# Tuning a nanobody against holo-[acyl-carrier-protein] synthase

The surface this nanobody covered on holo-[acyl-carrier-protein] synthase, from a Gemmatimonadales bacterium, was mostly helix, with a short stretch of strand and a few loop residues. It mixed oily and aromatic side chains with charges of both signs. All structures and binding outcomes here came from computation rather than measurement.

Target sequence: MVSSVTLIGVGIDLIDLERVRTLLARKGEQAMTRFFSAGERDYLATRPDATGHAAARIAAKEAVYKAMQALDGARAIGWREIEVSRDGEGKPAIALHGLAARLSDESGGLRIQVSLTHSATSAGAIAIVEAP

Starting nanobody, 118 residues: EVQLVESGGGLVQPGGSLRLSCAASGYTVRRDYSGWYRQAPGKGREFVAAIDLLGDTEYADSVKGRFTISRDNSKNTVYLQMNSLRAEDTAVYYCAAQYYFSGSSTYWGQGTQVTVSS

Residues are numbered sequentially along each chain, not by an antibody scheme. At the start, the nanobody's first binding loop, CDR1, lay against the target's Glu62, Tyr65 and Trp79. CDR2 covered the stretch from Leu23 to Phe35, and CDR3 reached Asp13, Ile15, Arg19 and their neighbours. In each round, a script applied a set of swaps to the best design so far, called the parent.

Round 1. The L54Q+S102E variant showed far poorer predicted binding, and the parent was kept. The binder's Leu54 had nestled among the target's Lys27, Gln30, Ala31, Arg34 and Phe35, while Ser102 in CDR3 only grazed target Leu14, Asp16 and Arg19. The variant had no reliable pose. Glutamine may have been too polar for the leucine's site, or the new glutamate may have been repelled by target Asp16.

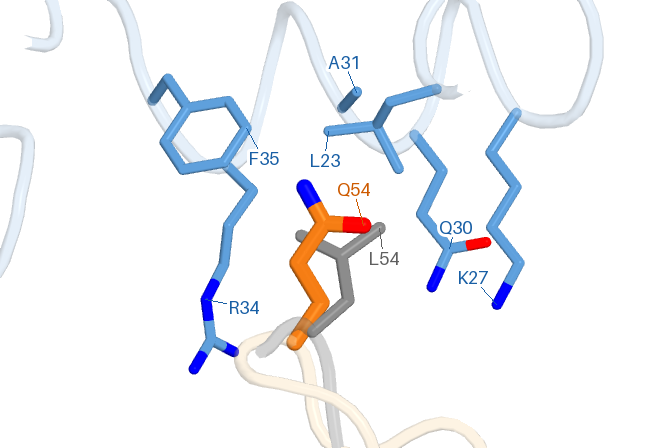
L54Q laid onto the earlier design's pose, with the old side chain gray, the new one orange, and target residues including Lys27, Ala31 and Phe35 blue. Only one of the repeated predictions is pictured each time, with dashes for its possible hydrogen bonds; the text follows the consensus of the predictions, so the two can differ.

Round 2. For this binder, Y99R+Y100E was predicted to hinder binding, so neither swap was kept. In CDR3, Tyr99 had hydrogen-bonded to target Asp13 and leaned on Ile15, while its neighbour Tyr100 lay against target Arg19 and Leu23. The new charges looked complementary on paper, yet the variant could not be placed with confidence. Charge was probably a poor substitute for the packing of two aromatic rings.

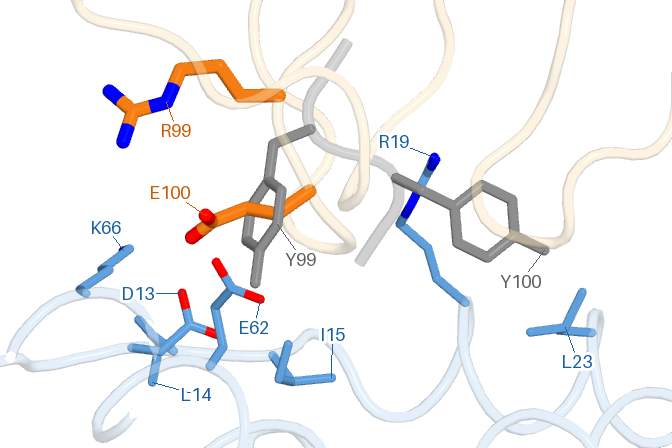
Y99R and Y100E, with target residues including Asp13, Ile15, Arg19 and Leu23.

Round 3. The modelled grip of the L53I+Y100F variant on the target tightened, and it became the parent. In CDR2, Ile53 kept the leucine's contact with target Phe35 but gave up Leu23. The binder's Phe100 retained a backbone hydrogen bond to target Arg19 and still touched Leu23, though it no longer packed against Arg19. Binder Tyr99 also slipped off target Ile15. These changes were all losses, so the contacts did not explain the gain.

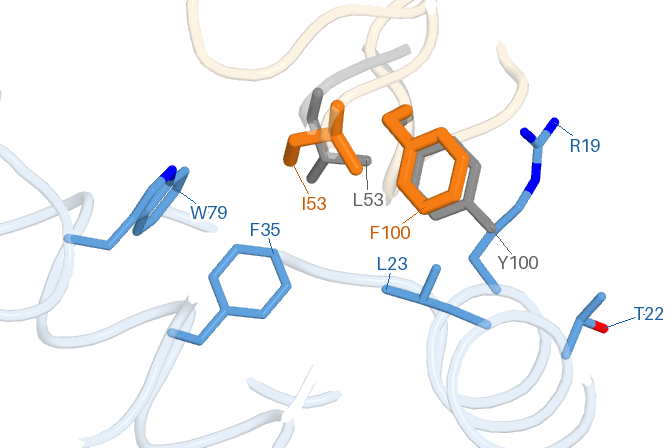
L53I and Y100F, with target residues including Arg19, Leu23 and Phe35.

Round 4. For the R30S+F100Y+G103P variant, the computed strength of binding stayed about level, and the parent remained. In that parent, Arg30 of CDR1 formed a salt bridge with target Glu62, rested on Tyr65 and Trp79, and hydrogen-bonded to the backbone of Ile77. Serine did none of this, but binder Arg31 took over the Ile77 bond, which may have compensated. Binder Tyr100 made the same contacts as the phenylalanine, and Pro103 found no lasting partner.

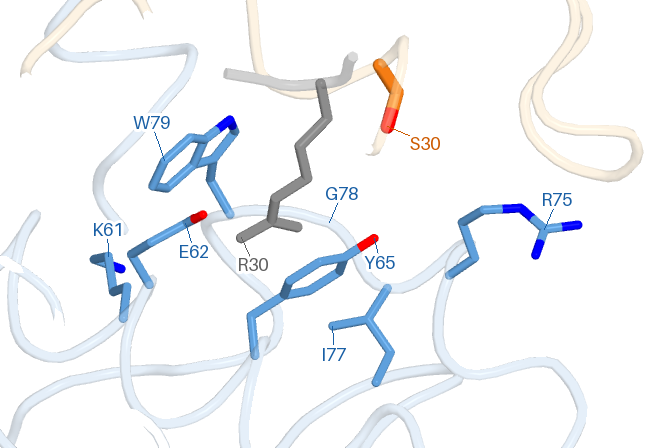
R30S, with target residues including Glu62, Tyr65, Ile77 and Trp79.

Round 5. Predicted binding by the R30H+R31N+L54I+G103S variant trailed far behind that of the parent, and it was dropped. It removed both CDR1 arginines, which had paired with target Glu62 and Asp13, and reshaped the CDR2 side chain lying against target Ala31 and Phe35. No trustworthy pose emerged. Unlike in round 4, no neighbouring arginine remained to compensate, although the four swaps could not be judged separately.

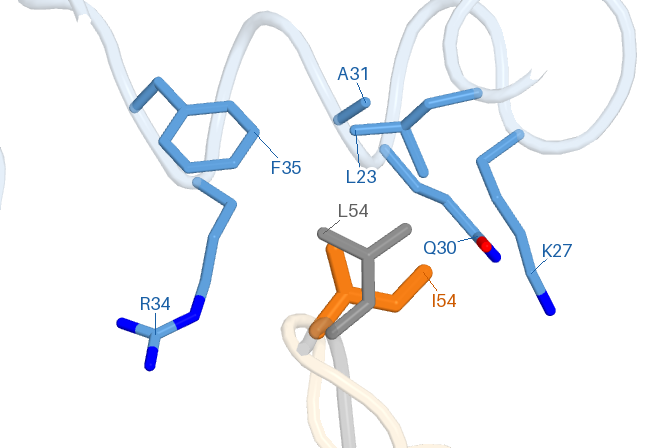
L54I, with target residues including Lys27, Ala31, Arg34 and Phe35.

Round 6. Owing to D56S+Q98W+F100Y+S102W, the complex was expected to weaken greatly, so the parent stood. Binder Asp56 had made a salt bridge to target Lys27 and a hydrogen bond to Gln30. The two tryptophans replaced CDR3 residues that had only brushed the surface around target Arg19. With no dependable pose to inspect, lost charge pairing and crowding by the large rings were both plausible causes.

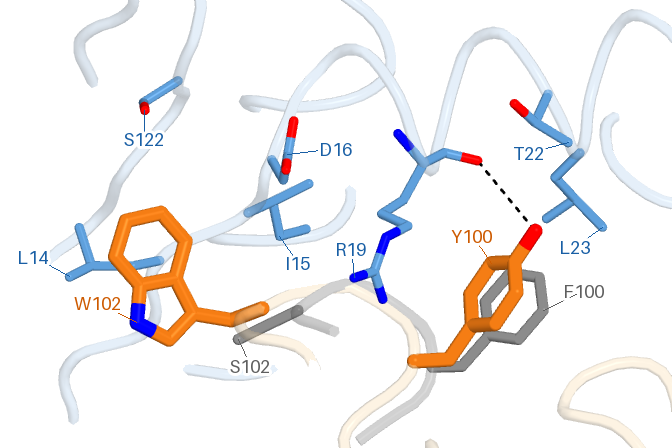
F100Y and S102W, with target residues including Leu14, Asp16, Arg19 and Leu23.

Round 7. The T28G+D32Y+S102R+G103P variant showed far better predicted binding and became the parent. Binder Thr28 had rested on target Tyr65. Gly28 instead made a backbone hydrogen bond to it, and the adjacent Tyr27 settled onto target Tyr65, Lys66 and Gln69. Glycine's small size and flexible backbone may have allowed that fit. In CDR3, glancing contacts became packing, with Arg102 against target Leu14 and Pro103 against target Arg19. Binder Tyr32 had no steady contact, and a salt bridge from binder Asp52 to target Lys27 was among the losses. No single swap could be credited, and G103P had also appeared in the neutral round 4.

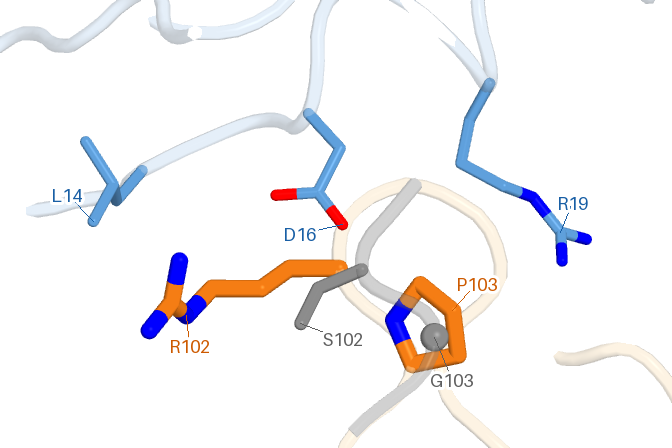
S102R and G103P, with the target's Leu14, Asp16 and Arg19.

Round 8. For this binder, G26D+Y27E+I53E+F101E was predicted to hinder binding severely, and it was discarded. Binder Phe101 had sat in a hydrophobic pocket formed by target Ile15, Val20, Phe35 and Ile58. Binder Ile53 had also touched Phe35, and Tyr27 had just gained its place on target Tyr65. The variant found no convincing pose, probably because carboxylates are costly to strip of water and press against nonpolar surfaces.

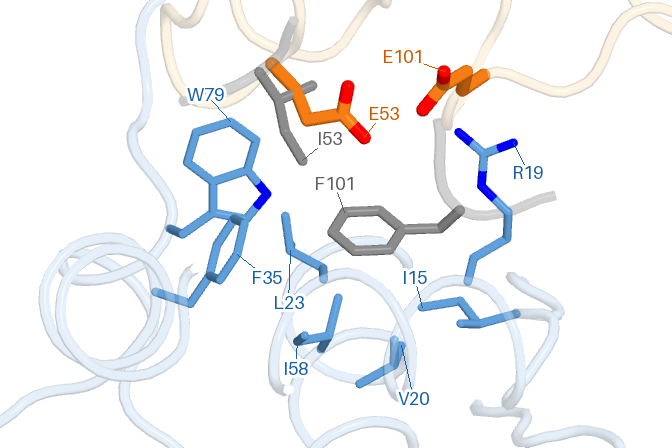
I53E and F101E laid onto the earlier design's pose, with target residues including Ile15, Val20, Phe35 and Ile58.

Round 9. The modelled grip of the R31H+L54K+Y99F+F101V variant loosened sharply, leaving the parent in place. By now, binder Arg31 paired with target Glu62 and lay on Tyr65 and Trp79, while binder Tyr99 hydrogen-bonded to target Asp13 and Glu62. The swaps removed that arginine and the tyrosine's hydroxyl, shrank the pocket residue and put a charge in place of Leu54. With all three loops altered and no reliable pose, the damage could not be apportioned.

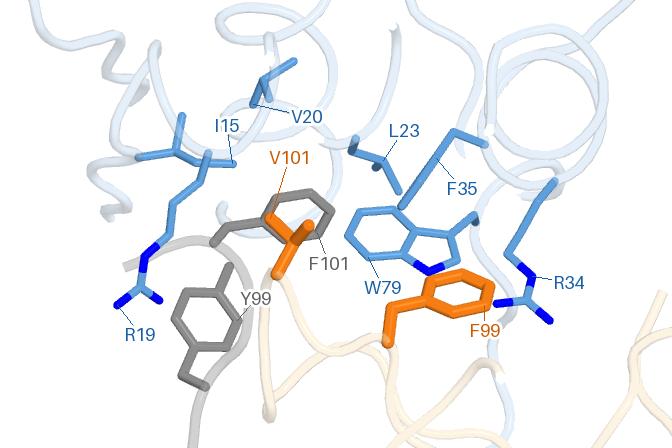
Y99F and F101V, with target residues including Ile15, Val20 and Phe35.

Round 10. For the L54R+P103V variant, the computed strength of binding shrank greatly, and both swaps were dropped. The pose was too uncertain to read. Binder Leu54 had lain against target Lys27 and Arg34, so an arginine there may have met repulsion, as may the lysine of round 9. Valine also replaced a rigid proline that had rested on target Arg19.

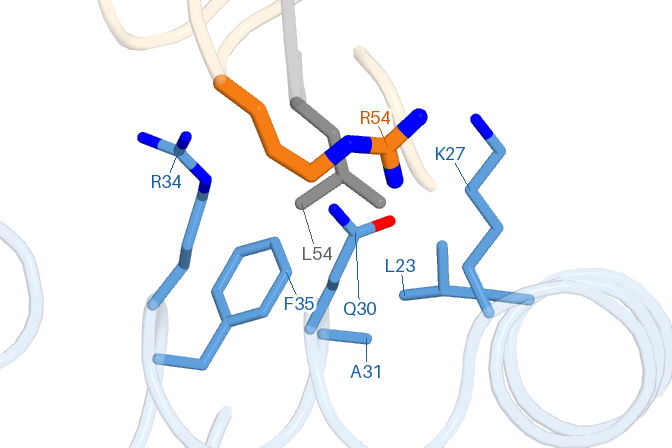
L54R, with target residues including Lys27, Gln30, Ala31 and Arg34.

Round 11. Predicted binding by the V29I+Y33V+S105E variant surpassed that of the parent, and all three swaps were carried forward. None of these positions, two in CDR1 and one in CDR3, touched the target steadily before or after. Elsewhere, binder Asp52 regained its salt bridge with target Lys27, and binder Arg102 formed one with target Asp13, though it also approached the positive Lys66. The benefit was presumably indirect, perhaps through the shape of the loops.

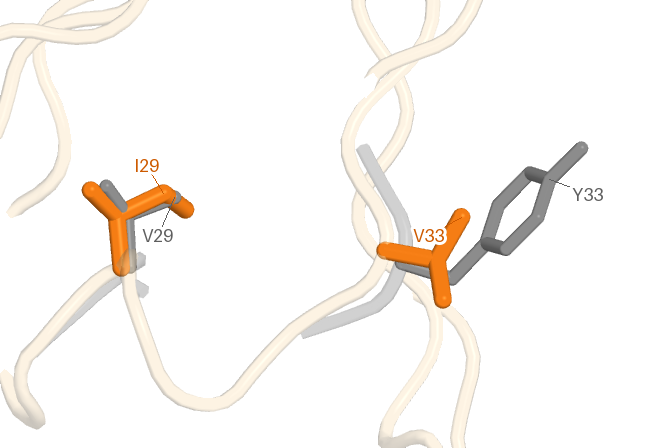
V29I and Y33V, with no target residue close enough to be drawn.

Round 12. Owing to G28Y+R30I+I53L, the modelled complex weakened, and the parent was retained. Binder Tyr28 reached target Arg75 in place of the glycine's backbone bond to Tyr65, and binder Tyr27 lost its packing on target Tyr65, Lys66 and Gln69. Binder Leu53 only skimmed target Arg34 and Phe35, which the isoleucine had engaged, while position 30 was marginal before and after. The disturbed fit of Tyr27 was a likely cost.

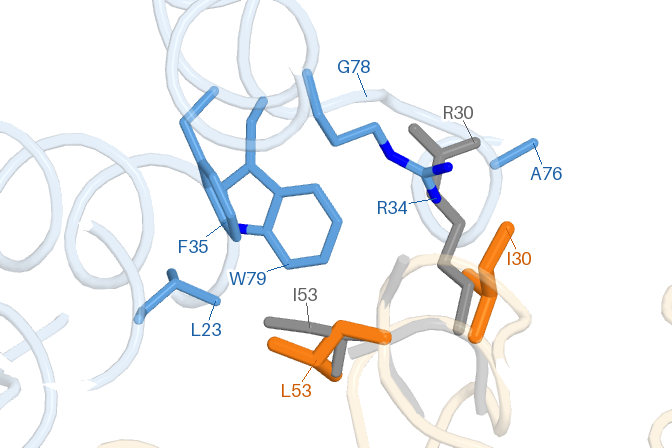
R30I and I53L, with target residues including Arg34, Phe35 and Trp79.

Round 13. The R30S+I53L+F100Y variant showed essentially unchanged predicted binding and was not adopted. Binder Arg30 had little contact left to lose. This time Leu53 matched the isoleucine, with a backbone bond to target Arg34 and packing on Phe35. Binder Tyr100 added hydrogen bonds to the backbone of target Arg19 and Leu23, while Tyr99 lost its bond to target Glu62. The tolerance at positions 30 and 53 pointed toward G28Y as the trouble in round 12.

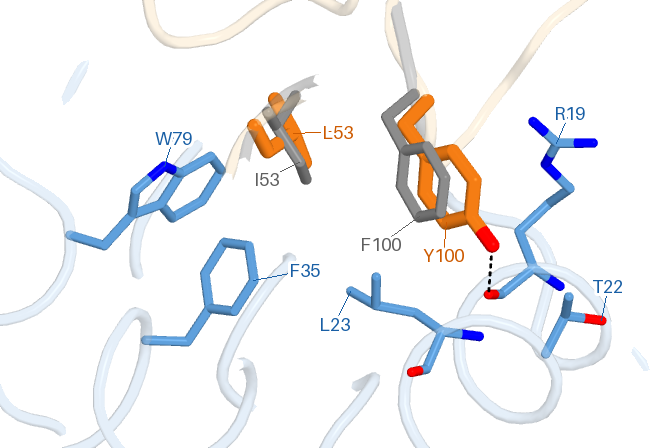
I53L and F100Y, with target residues including Arg19, Leu23 and Phe35.

Round 14. For this binder, G28S+I53F+Q98E+F100Y was predicted to hinder binding greatly, so the parent stayed. Several contacts were gained: binder Glu98 formed a salt bridge with target Arg19, Phe53 reached target Leu23, and Tyr100 repeated its extra hydrogen bonds. However, Ser28 traded target Tyr65 for Arg75, and binder Tyr27 again lost its packing. Seeing this with both a small and a large replacement suggested that the loop depended on glycine itself.

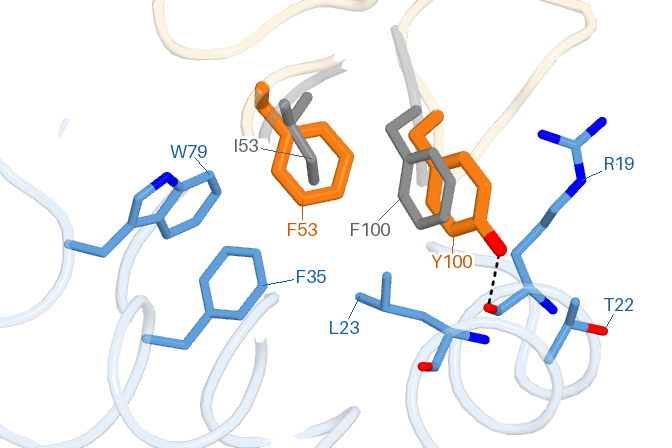
I53F and F100Y, with target residues including Arg19, Leu23 and Phe35.

Round 15. The modelled grip of the D56S+Y99S variant loosened a great deal, and it was set aside. Binder Ser56 still reached target Lys27, but with a hydrogen bond instead of a salt bridge. Ser99 made no lasting contact, whereas the tyrosine had bonded to target Asp13 and Glu62 and lain against Ile15. Serine has a hydroxyl but lacks the ring's reach and surface, so this was probably the heavier loss.

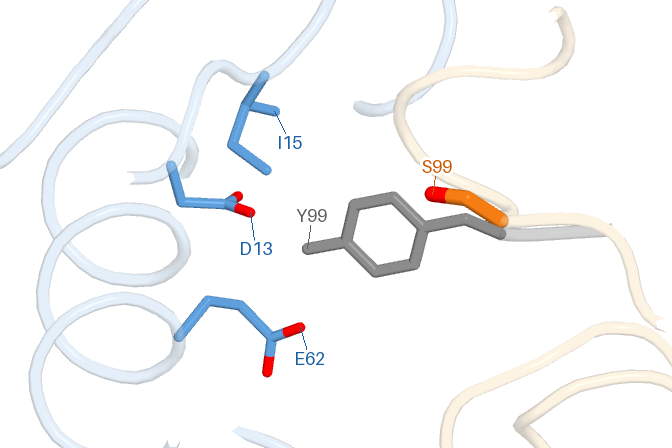
Y99S, with the target's Asp13, Ile15 and Glu62.

Round 16. For the G26R+L54F+Y99F+F101Y variant, the computed strength of binding fell steeply, and the parent was kept. Binder Phe99, lacking a hydroxyl, no longer held the target. Tyr101 left most of the hydrophobic pocket and moved to target Asp13 and Glu62, perhaps because its new hydroxyl preferred polar company. Binder Phe54 covered much the same surface as the leucine but lost a backbone bond to target Gln30, and Arg26 only grazed target Gln69 and Arg75. The placement of the CDR3 hydroxyl seemed to matter, though it was not tested alone.

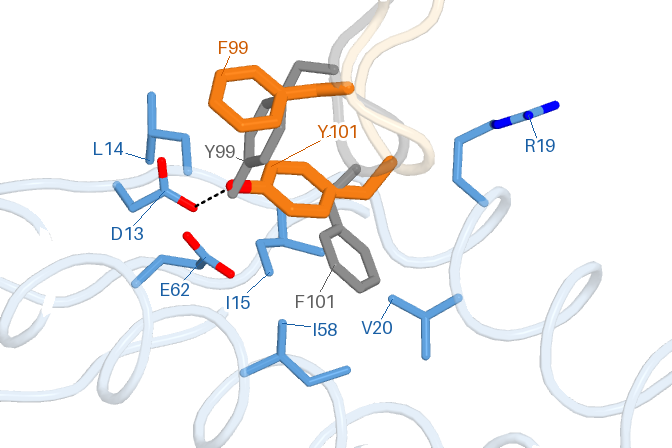
Y99F and F101Y, with target residues including Asp13, Ile15, Val20, Ile58 and Glu62.

The best design overall came from round 11. It carried T28G+V29I+D32Y+Y33V+L53I+Y100F+S102R+G103P+S105E, had a confidently modelled interface, and was predicted to bind far better than the starting nanobody.

Final sequence: EVQLVESGGGLVQPGGSLRLSCAASGYGIRRYVSGWYRQAPGKGREFVAAIDILGDTEYADSVKGRFTISRDNSKNTVYLQMNSLRAEDTAVYYCAAQYFFRPSETYWGQGTQVTVSS

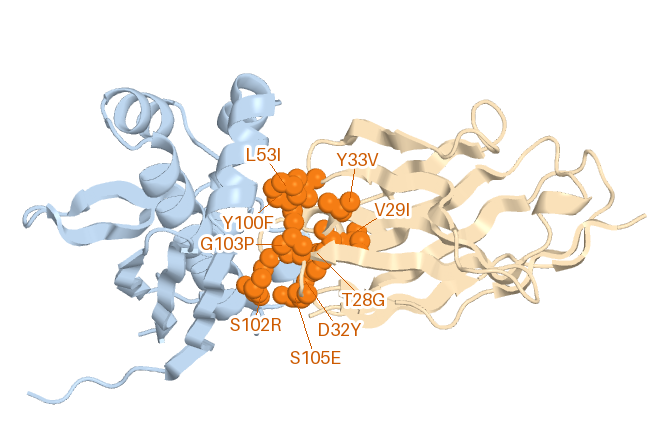
The whole final complex, with the target pale blue, the binder pale orange, and side chains that differ from the start as orange spheres.

Because swaps always came in groups, the preferences at single positions were inferences. In CDR3, the predictions favored tyrosine at 99 to bridge the target's Asp13 and Glu62, and phenylalanine at 101 to fill the pocket of target Ile15, Val20, Phe35 and Ile58. Either ring served at 100. Arg102 and Pro103 extended the binder's contact across target Asp13, Leu14 and Arg19.

In CDR1, the predictions favored glycine at 28, with Tyr27 lying on target Tyr65, and arginine at 31 to pair with target Glu62. Arg30 appeared dispensable. In CDR2, they favored isoleucine or leucine at 53 against target Phe35, leucine at 54 against target Ala31 and its neighbours, and aspartates at 52 and 56 facing target Lys27.

The changes to avoid, by these predictions, were charges at the hydrophobic contacts, a side chain at 28, and replacements for the binder's Leu54, Tyr99 or Phe101. Every variant that altered one of those three fared worse, even when the substitute was a close chemical relative.